An aspartate in a loop of the target, an LPS-assembly lipoprotein, gave this site its most distinctive feature: a negative charge at the end of a short leucine, alanine and threonine stretch. The binder was a nanobody, numbered here sequentially along its chain. All structures and binding effects were computed, and none was measured.

Target: MSSFNRRFLLLALPALTACGFEPVYGTGGSAEGLRGQIIVDAPTTKNSFDLVARLEERLGRPQAPIYGMNVALTVEEKGLAISGSNDITRYNLLGTAVYVLRDLATDQQVYKGTVNTFTAYSASVQPVSTLAAERDAQLRLMTALADKITSDLLINSGEF

Starting nanobody: QVQLVESGGALVQPGGSLRLSCAASGFDFDTIAERWYRQAPGKEREWVATILVYVPRIAYEDSVKGRFTISRDDARNTVYLQMNSLKPEDTAVYYCAKLDFYGKSFPAFDSWGQGTQVTVSS

Predicted starting complex, target first:
Amino acid sequence: MSSFNRRFLLLALPALTACGFEPVYGTGGSAEGLRGQIIVDAPTTKNSFDLVARLEERLGRPQAPIYGMNVALTVEEKGLAISGSNDITRYNLLGTAVYVLRDLATDQQVYKGTVNTFTAYSASVQPVSTLAAERDAQLRLMTALADKITSDLLINSGEF
Amino acid sequence: QVQLVESGGALVQPGGSLRLSCAASGFDFDTIAERWYRQAPGKEREWVATILVYVPRIAYEDSVKGRFTISRDDARNTVYLQMNSLKPEDTAVYYCAKLDFYGKSFPAFDSWGQGTQVTVSS
């Protein structure tokens, strides 16, 4: 009767000692596996410059790149009527980034992702204040999109 | 300004060998990859081989694997394509290109030169 329990204990011990399995060290839960491996296409606009700058902060400057990335940006502004006089007093900036990751050796697409988010800014009757608020919202939008691209890459790094 | 000149193309019989060269002037530029392309008459330009500069990675198009070898001579700023066991379907104009640290090709897509003609016929 007691011999069954000793046999089960022996079977459990080999399973525990056979742990060449360290998922924390071997999985893509960290950005270090991608750092320096991605080169982003040169920006041509203020927004793409701000986006690429943030991506390079998160992913590192390319040192020995094996992937190339292209990002297609779309930004749409929508006014909201929130005063009793029907004046627009706030705007949403809606951003979408479609990015493509390519193997630099073969020039083949290895991953494609889409991220989107929004920021907002307040309108005023003074044009200088509204222009400054809009520029700040554009930068915040680019930062948020870049951070979402970085997170998306890390989550899906096993697919490329 | 980088200028690339391809050479070594010739007429050969099936099973023959050629070595293509791509000489670059303008030594002082940051290159991350060197590539060979080819274009047969009436067909789209296709990728043949790539060598990455900063990692030990070489890649070939499937139909040339085991027959073609890409290599670099940094001292001469030259890239080679050794082509062995040549077949009639390898007949094309061959071109070289480089990628910079922005992933941009040199020459630009619409500025490619004459290339070097390889003809394999029986």

That aspartate, target Asp107, began in a salt bridge with binder Arg35. CDR2 lay against target Asp103 to Ala105 and reached Ala64 and Ile66, while CDR3 rested on target Pro62 and Pro65.

## Round 1: positions 32, 50 and 101

Binder Ile32 went to Val, Thr50 to Phe and Phe101 to Met. Ile32 had touched target Ile39 and Pro65, Thr50 had hydrogen-bonded to the target's Ala105 backbone, and Phe101 had covered target Pro62 and Pro65.

Predicted binding with these mutations worsened sharply. No reliable pose emerged. Phenylalanine cannot supply threonine's hydrogen bond, one possible cause among the three changes.

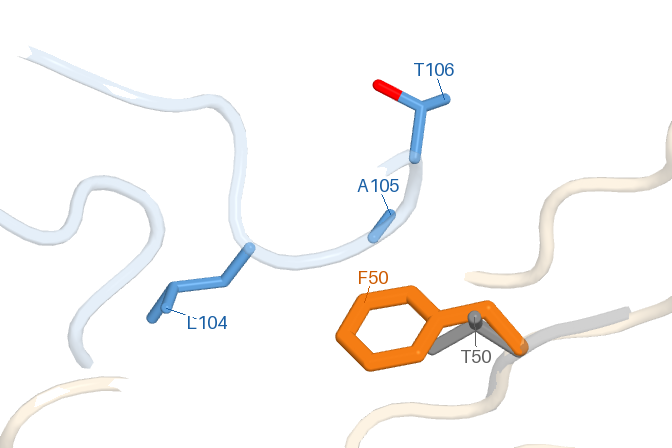
Thr50 to Phe, overlaid on the earlier pose, with the old side chain gray, the new one orange and target Leu104, Ala105 and Thr106 blue. These views use one predicted model apiece and draw its polar contacts as dashes; the text follows the consensus of the predictions, so the two can differ.

## Round 2: positions 50, 54 and 101

The binder took Thr50 to Asn, Tyr54 to Phe and Phe101 to Ile. The old residues had met target Ala105, Ala64 and the two prolines, respectively.

What this set produced was much weaker predicted binding. The complex could not be modelled with confidence, so no contacts explained the loss.

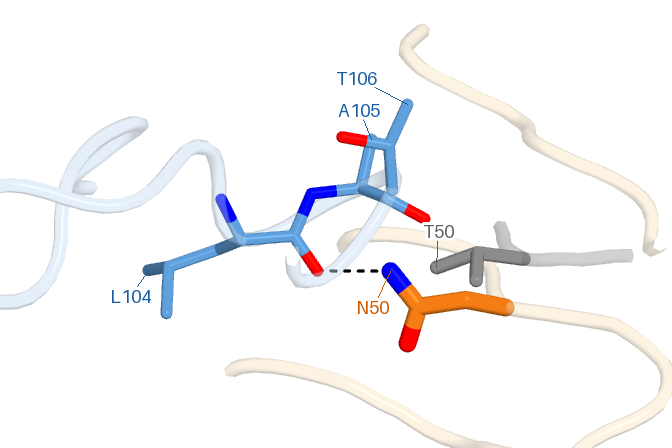
Thr50 to Asn beside target Leu104, Ala105 and Thr106.

## Round 3: positions 35, 57 and 100

Binder Arg35 went to Lys, Arg57 to Tyr and Asp100 to Gln. The arginines had formed salt bridges with target Asp107 and Asp103, respectively, while Asp100 had grazed target Ile39.

This variant's computed affinity fell far below that of the running best. Its placement was uncertain. Losing the charge opposite target Asp103 may have contributed.

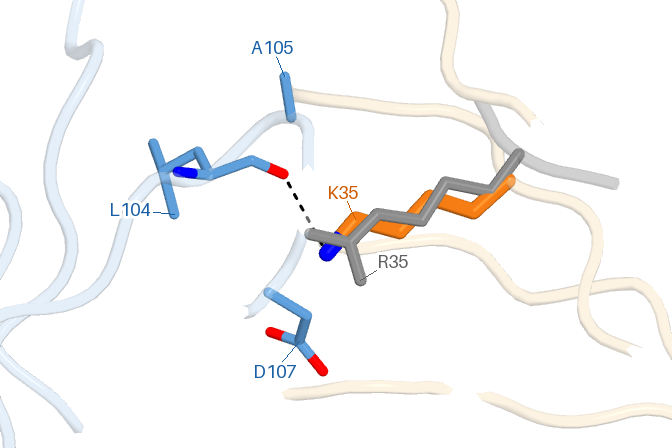
Arg35 to Lys near target Leu104, Ala105 and Asp107.

## Round 4: positions 35 and 54

The binder mutations were Arg35 to His and Tyr54 to Val. Besides its salt bridge, Arg35 had bonded to the backbone of target Leu104, and Tyr54 had leaned on target Ala64.

Binding with this pair was predicted to worsen greatly, and no dependable pose was found. Both replacements are shorter and histidine is mostly neutral, so reach or charge may have been lacking.

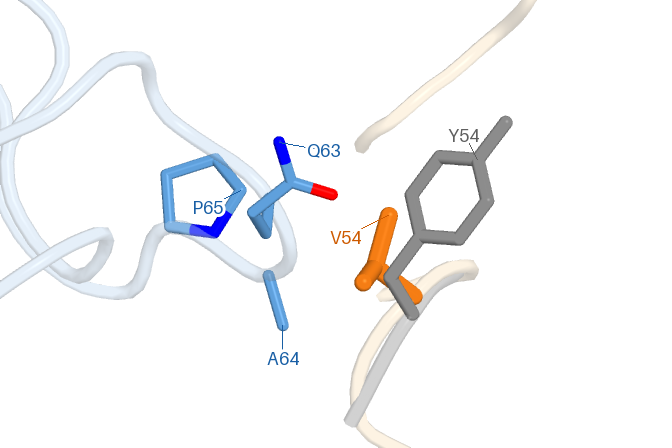
Tyr54 to Val, overlaid on the earlier pose, with target Gln63, Ala64 and Pro65.

## Round 5: the two arginines

Binder Arg35 went to Gln and Arg57 to Lys, changing the partners of target Asp107 and Asp103.

What the pair produced was far weaker computed binding, without a trustworthy pose. Glutamine cannot form a salt bridge, though its effect was not separated from the lysine's.

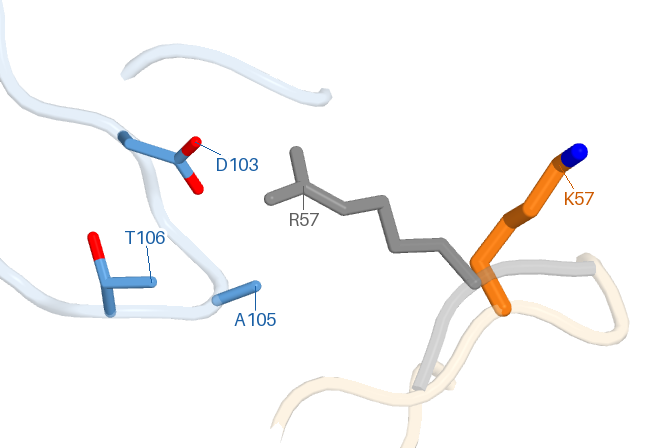
Arg57 to Lys, overlaid on the earlier pose, with target Asp103, Ala105 and Thr106.

## Round 6: positions 32, 54 and 57

The binder took Ile32 to Leu, Tyr54 to Met and Arg57 to Lys. On the target, Ile32 had contacted Ile39 and Pro65, Tyr54 had met Ala64, and Arg57 had engaged Asp103 and Ala105.

Against the running best, predicted affinity was lower. Leu32 kept only target Pro65, which binder Phe101 lost, and Met54 still met target Ala64. Lys57 scarcely reached its partners, suggesting that charge alone was insufficient there.

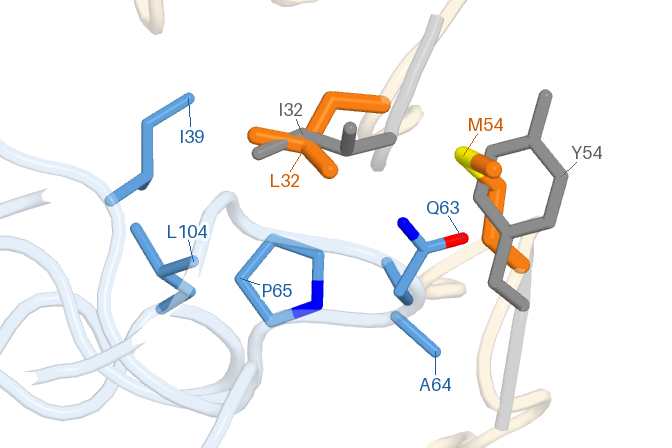
Ile32 to Leu and Tyr54 to Met among target Ile39, Ala64 and Pro65.

## Round 7: positions 32, 35 and 102

Binder Ile32 went to Met, Arg35 to Ile and Tyr102 to Trp. The first two had contacted target Ile39, Pro65, Leu104 and Asp107 between them, while Tyr102 had skimmed target Ile39 through Ala42.

Modelled binding with this trio worsened severely, leaving the pose unresolved. Isoleucine offers an aspartate no polar partner, a plausible contributor. The starting design remained the running best.

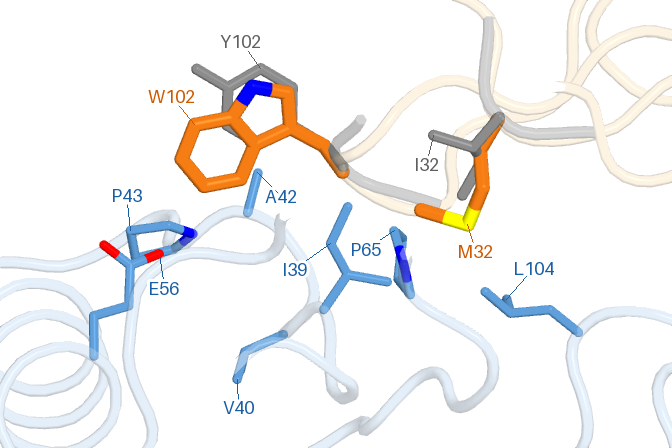
Tyr102 to Trp and Ile32 to Met, overlaid on the earlier pose, with target Ile39, Ala42, Glu56 and Pro65.

## Round 8: positions 35 and 106

The binder mutations were Arg35 to Lys in CDR1 and Phe106 to Pro in CDR3. Arg35 had held target Leu104 and Asp107, whereas Phe106 had lacked a consistent partner.

What these produced was tighter predicted binding, and both were carried forward. Lys35 kept the salt bridge and bonded to the backbones of target Leu104 and Ala105, while Pro106 settled against target Asp107. Framework Tyr37 and Trp47 gained hydrogen bonds to target Asp107 and the Ala105 backbone, respectively. This richer network probably helped, though neither mutation was tested alone. Lysine at 35 thus seemed unlikely to explain round 3 by itself.

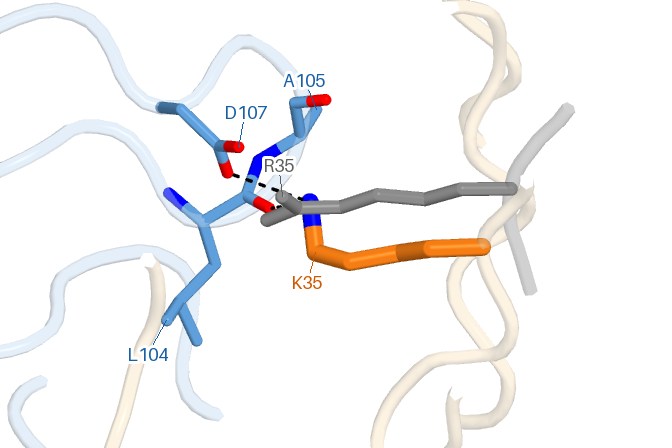
Arg35 to Lys with target Leu104, Ala105 and Asp107.

## Round 9: positions 102, 103 and 107

In CDR3, Tyr102 went to Asp, Gly103 to Ser and Pro107 to Gly. The first two had only brushed the target around Ala42, and Pro107 had rested on target Arg102.

The variant's computed affinity was higher, making it the running best. The pose shifted: Ser103 and Gly107 made backbone hydrogen bonds to target Arg61 and Glu56, respectively, and Asp102 grazed that arginine. Binder Pro106 now sat against target Pro43, Phe49, Val52 and Ala53. Binder Ile32 and Phe101 gained target Ile39, although some contacts went, including the bond from Lys35 to target Ala105. Glycine's flexibility may have let the loop resettle.

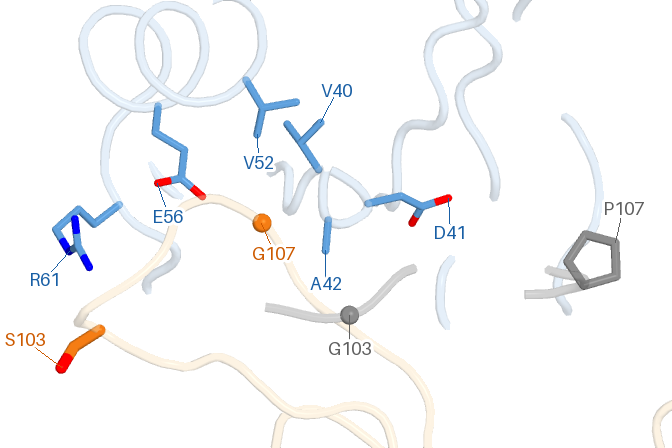
Pro107 to Gly and Gly103 to Ser, with the old binder overlaid on the new pose, near target Asp41, Glu56 and Arg61.

## Round 10: positions 106 and 107

Binder Pro106 went to Gly and Gly107 to Arg. The proline had covered the nonpolar patch around target Phe49, and the glycine had bonded to target Glu56.

Predicted binding with these mutations worsened markedly. Gly106 merely brushed target Glu56, Arg107 lay on target Ala42, and binder Ala108 lost its backbone bond to target Val40. Uncovering the patch and loosening the backbone pairing were likely costs.

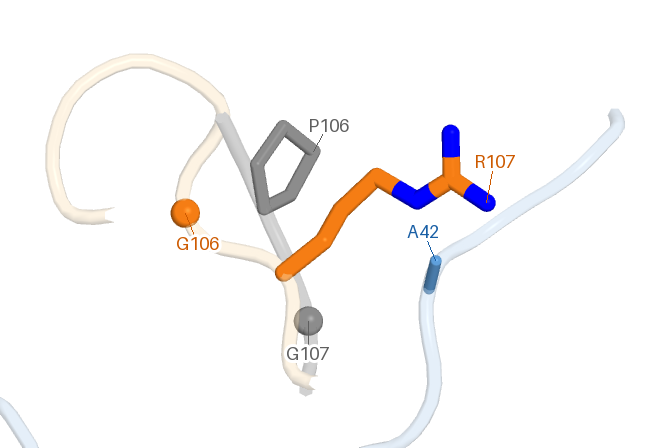
Pro106 to Gly and Gly107 to Arg near target Ala42, with the old binder overlaid on the new pose.

## Round 11: positions 106 and 107 again

Binder Pro106 went to Tyr and Gly107 to Arg, again replacing the residues on the target's Phe49 patch and Glu56.

What this produced was far weaker modelled binding. Tyr106 contacted target Glu56, Arg61 and Pro62, and Arg107 formed a salt bridge with that glutamate. These gains apparently could not repay the vacated patch and the lost bond to target Val40.

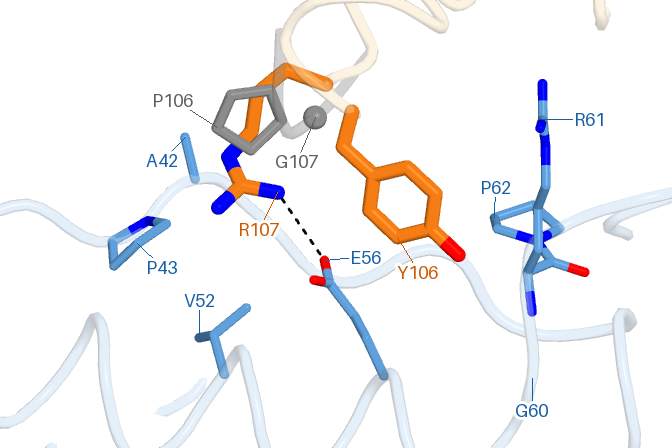
Pro106 to Tyr and Gly107 to Arg, with the old binder overlaid on the new pose, among target Pro43, Glu56, Arg61 and Pro62.

## Round 12: positions 101, 105 and 108

CDR3 took Phe101 to Leu, Ser105 to Thr and Ala108 to Gly. Phe101 had touched target Ile39, Glu56, Arg61 and Pro62, and Ser105 had made no lasting contact. Ala108 had touched target Ile39 and paired with the Val40 and Ala42 backbones.

Predicted affinity was higher, and this variant became the running best. Leu101 retained target Ile39 and Pro62, and Gly108 kept the pairing. The backbones of binder Thr105 and Asp102 bonded to target Arg61, while binder Leu99 reached target Ile39. Smaller side chains perhaps allowed a closer fit, but no single mutation could be credited.

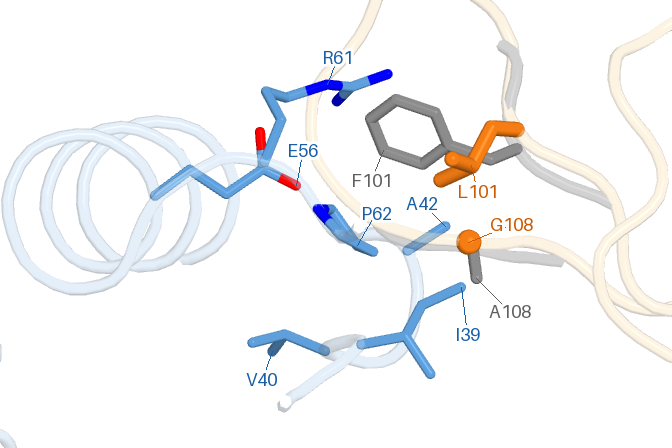
Ala108 to Gly and Phe101 to Leu with target Ile39, Val40, Ala42 and Pro62.

## Round 13: positions 59 and 102

Binder Ala59 went to Ser and Asp102 to Glu. Ala59 had lightly touched target Ala105 and Thr106, and Asp102 had made a backbone bond to target Arg61.

Binding with this pair was predicted to worsen greatly. The pose moved, Glu102 had no stable partner, and binder Arg57 lost its salt bridge to target Asp103. Two conservative changes seemed to have disturbed the wider interface.

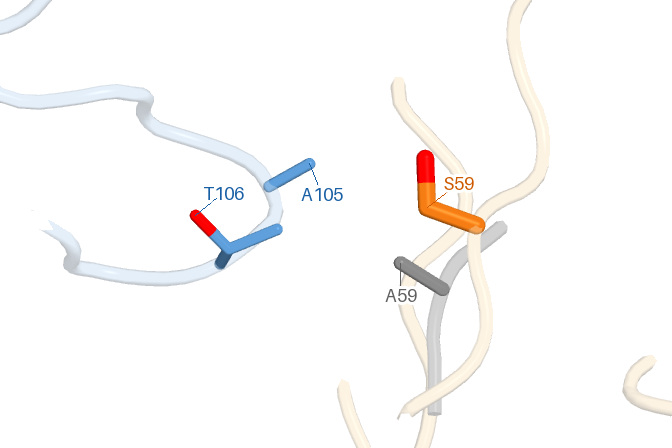
Ala59 to Ser beside target Ala105 and Thr106.

## Round 14: positions 50 and 54

In CDR2, Thr50 went to Tyr and Tyr54 to Trp. They had contacted target Ala105 and Ala64, respectively.

What the larger residues produced was much weaker computed binding, with no credible pose. Tyrosine may not have fitted where threonine bonded to the target backbone.

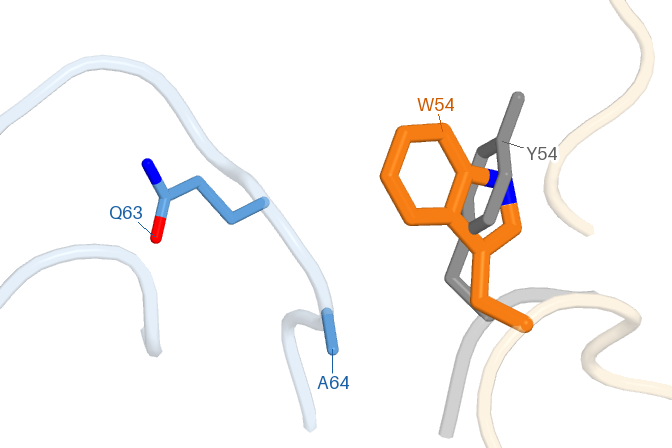
Tyr54 to Trp, overlaid on the earlier pose, with target Gln63 and Ala64.

## Round 15: positions 106 to 108

Binder Pro106 went to Tyr, Gly107 to Arg and Gly108 to Ala. This segment had held the target's Phe49 patch, Glu56, and the Val40 and Ala42 backbones.

Expected affinity was far lower than for the running best. Tyr106 bonded to target Arg61 and Arg107 bridged to target Glu56, but Ala108 only rested on target Ile39. Alanine had supported backbone pairing earlier, so its two neighbours were the likelier cause.

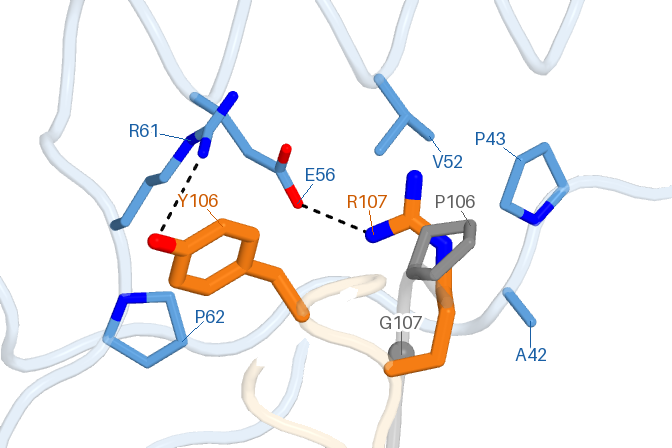
Pro106 to Tyr and Gly107 to Arg, with the old binder overlaid on the new pose, near target Ala42, Pro43, Glu56 and Arg61.

## Round 16: positions 50, 59 and 108

The binder took Thr50 to Tyr, Ala59 to Ile and Gly108 to Asn. Thr50 had bonded to target Ala105, Ala59 had grazed it, and Gly108 had paired with target Val40 and Ala42.

Predicted binding with these mutations worsened steeply. Without a reliable pose, crowding by three larger side chains remained only a guess.

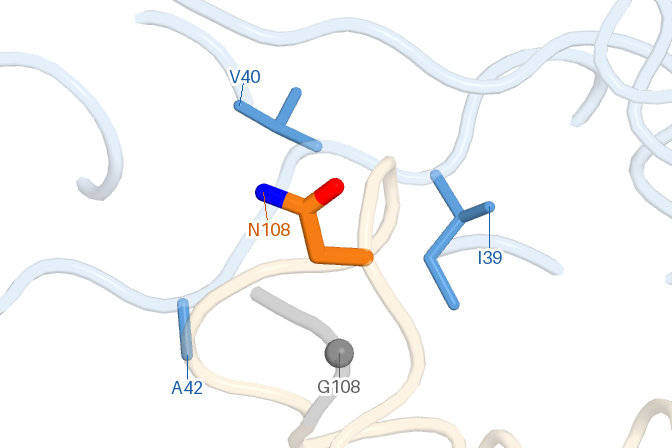
Gly108 to Asn, overlaid on the earlier pose, with target Ile39, Val40 and Ala42.

## What the predictions favored

The best design came from round 12 and was predicted to bind far better than the start. It carried Arg35 to Lys, Phe101 to Leu, Tyr102 to Asp, Gly103 to Ser, Ser105 to Thr, Phe106 to Pro, Pro107 to Gly and Ala108 to Gly.

Final nanobody: QVQLVESGGALVQPGGSLRLSCAASGFDFDTIAEKWYRQAPGKEREWVATILVYVPRIAYEDSVKGRFTISRDDARNTVYLQMNSLKPEDTAVYYCAKLDLDSKTPGGFDSWGQGTQVTVSS

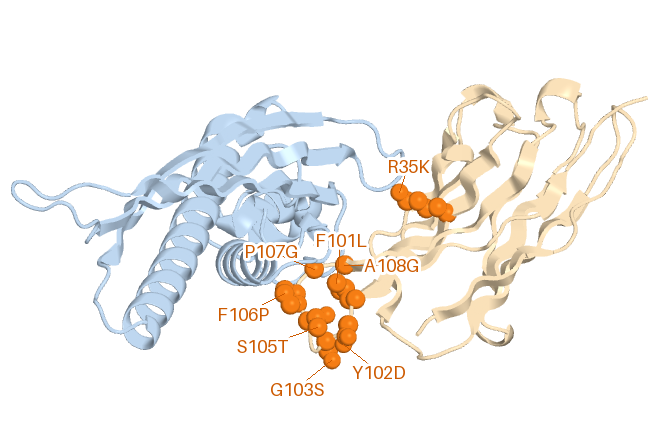
The final complex, with the target pale blue, the binder pale orange and side chains that differ from the start as orange spheres.

At the target's Asp103 to Asp107 loop, the predictions favored binder Lys35 and Arg57 opposite the aspartates and a small hydroxyl side chain, Thr50, against the backbone, supported by framework Tyr37 and Trp47. Aliphatic binder residues at 32, 99 and 101 covered target Ile39. In CDR3, they favored Pro106 on the nonpolar patch, followed by two glycines, with the loop's backbone bonding to target Val40, Ala42, Glu56 and Arg61.

They disfavored variants with uncharged residues at binder position 35, replacements for Thr50, Tyr54 or Arg57, or Ser59 together with Glu102. Trading Pro106 and Gly107 for other side chains also fared poorly, even when a salt bridge appeared. Every round combined mutations, so these preferences at single positions remained inferences.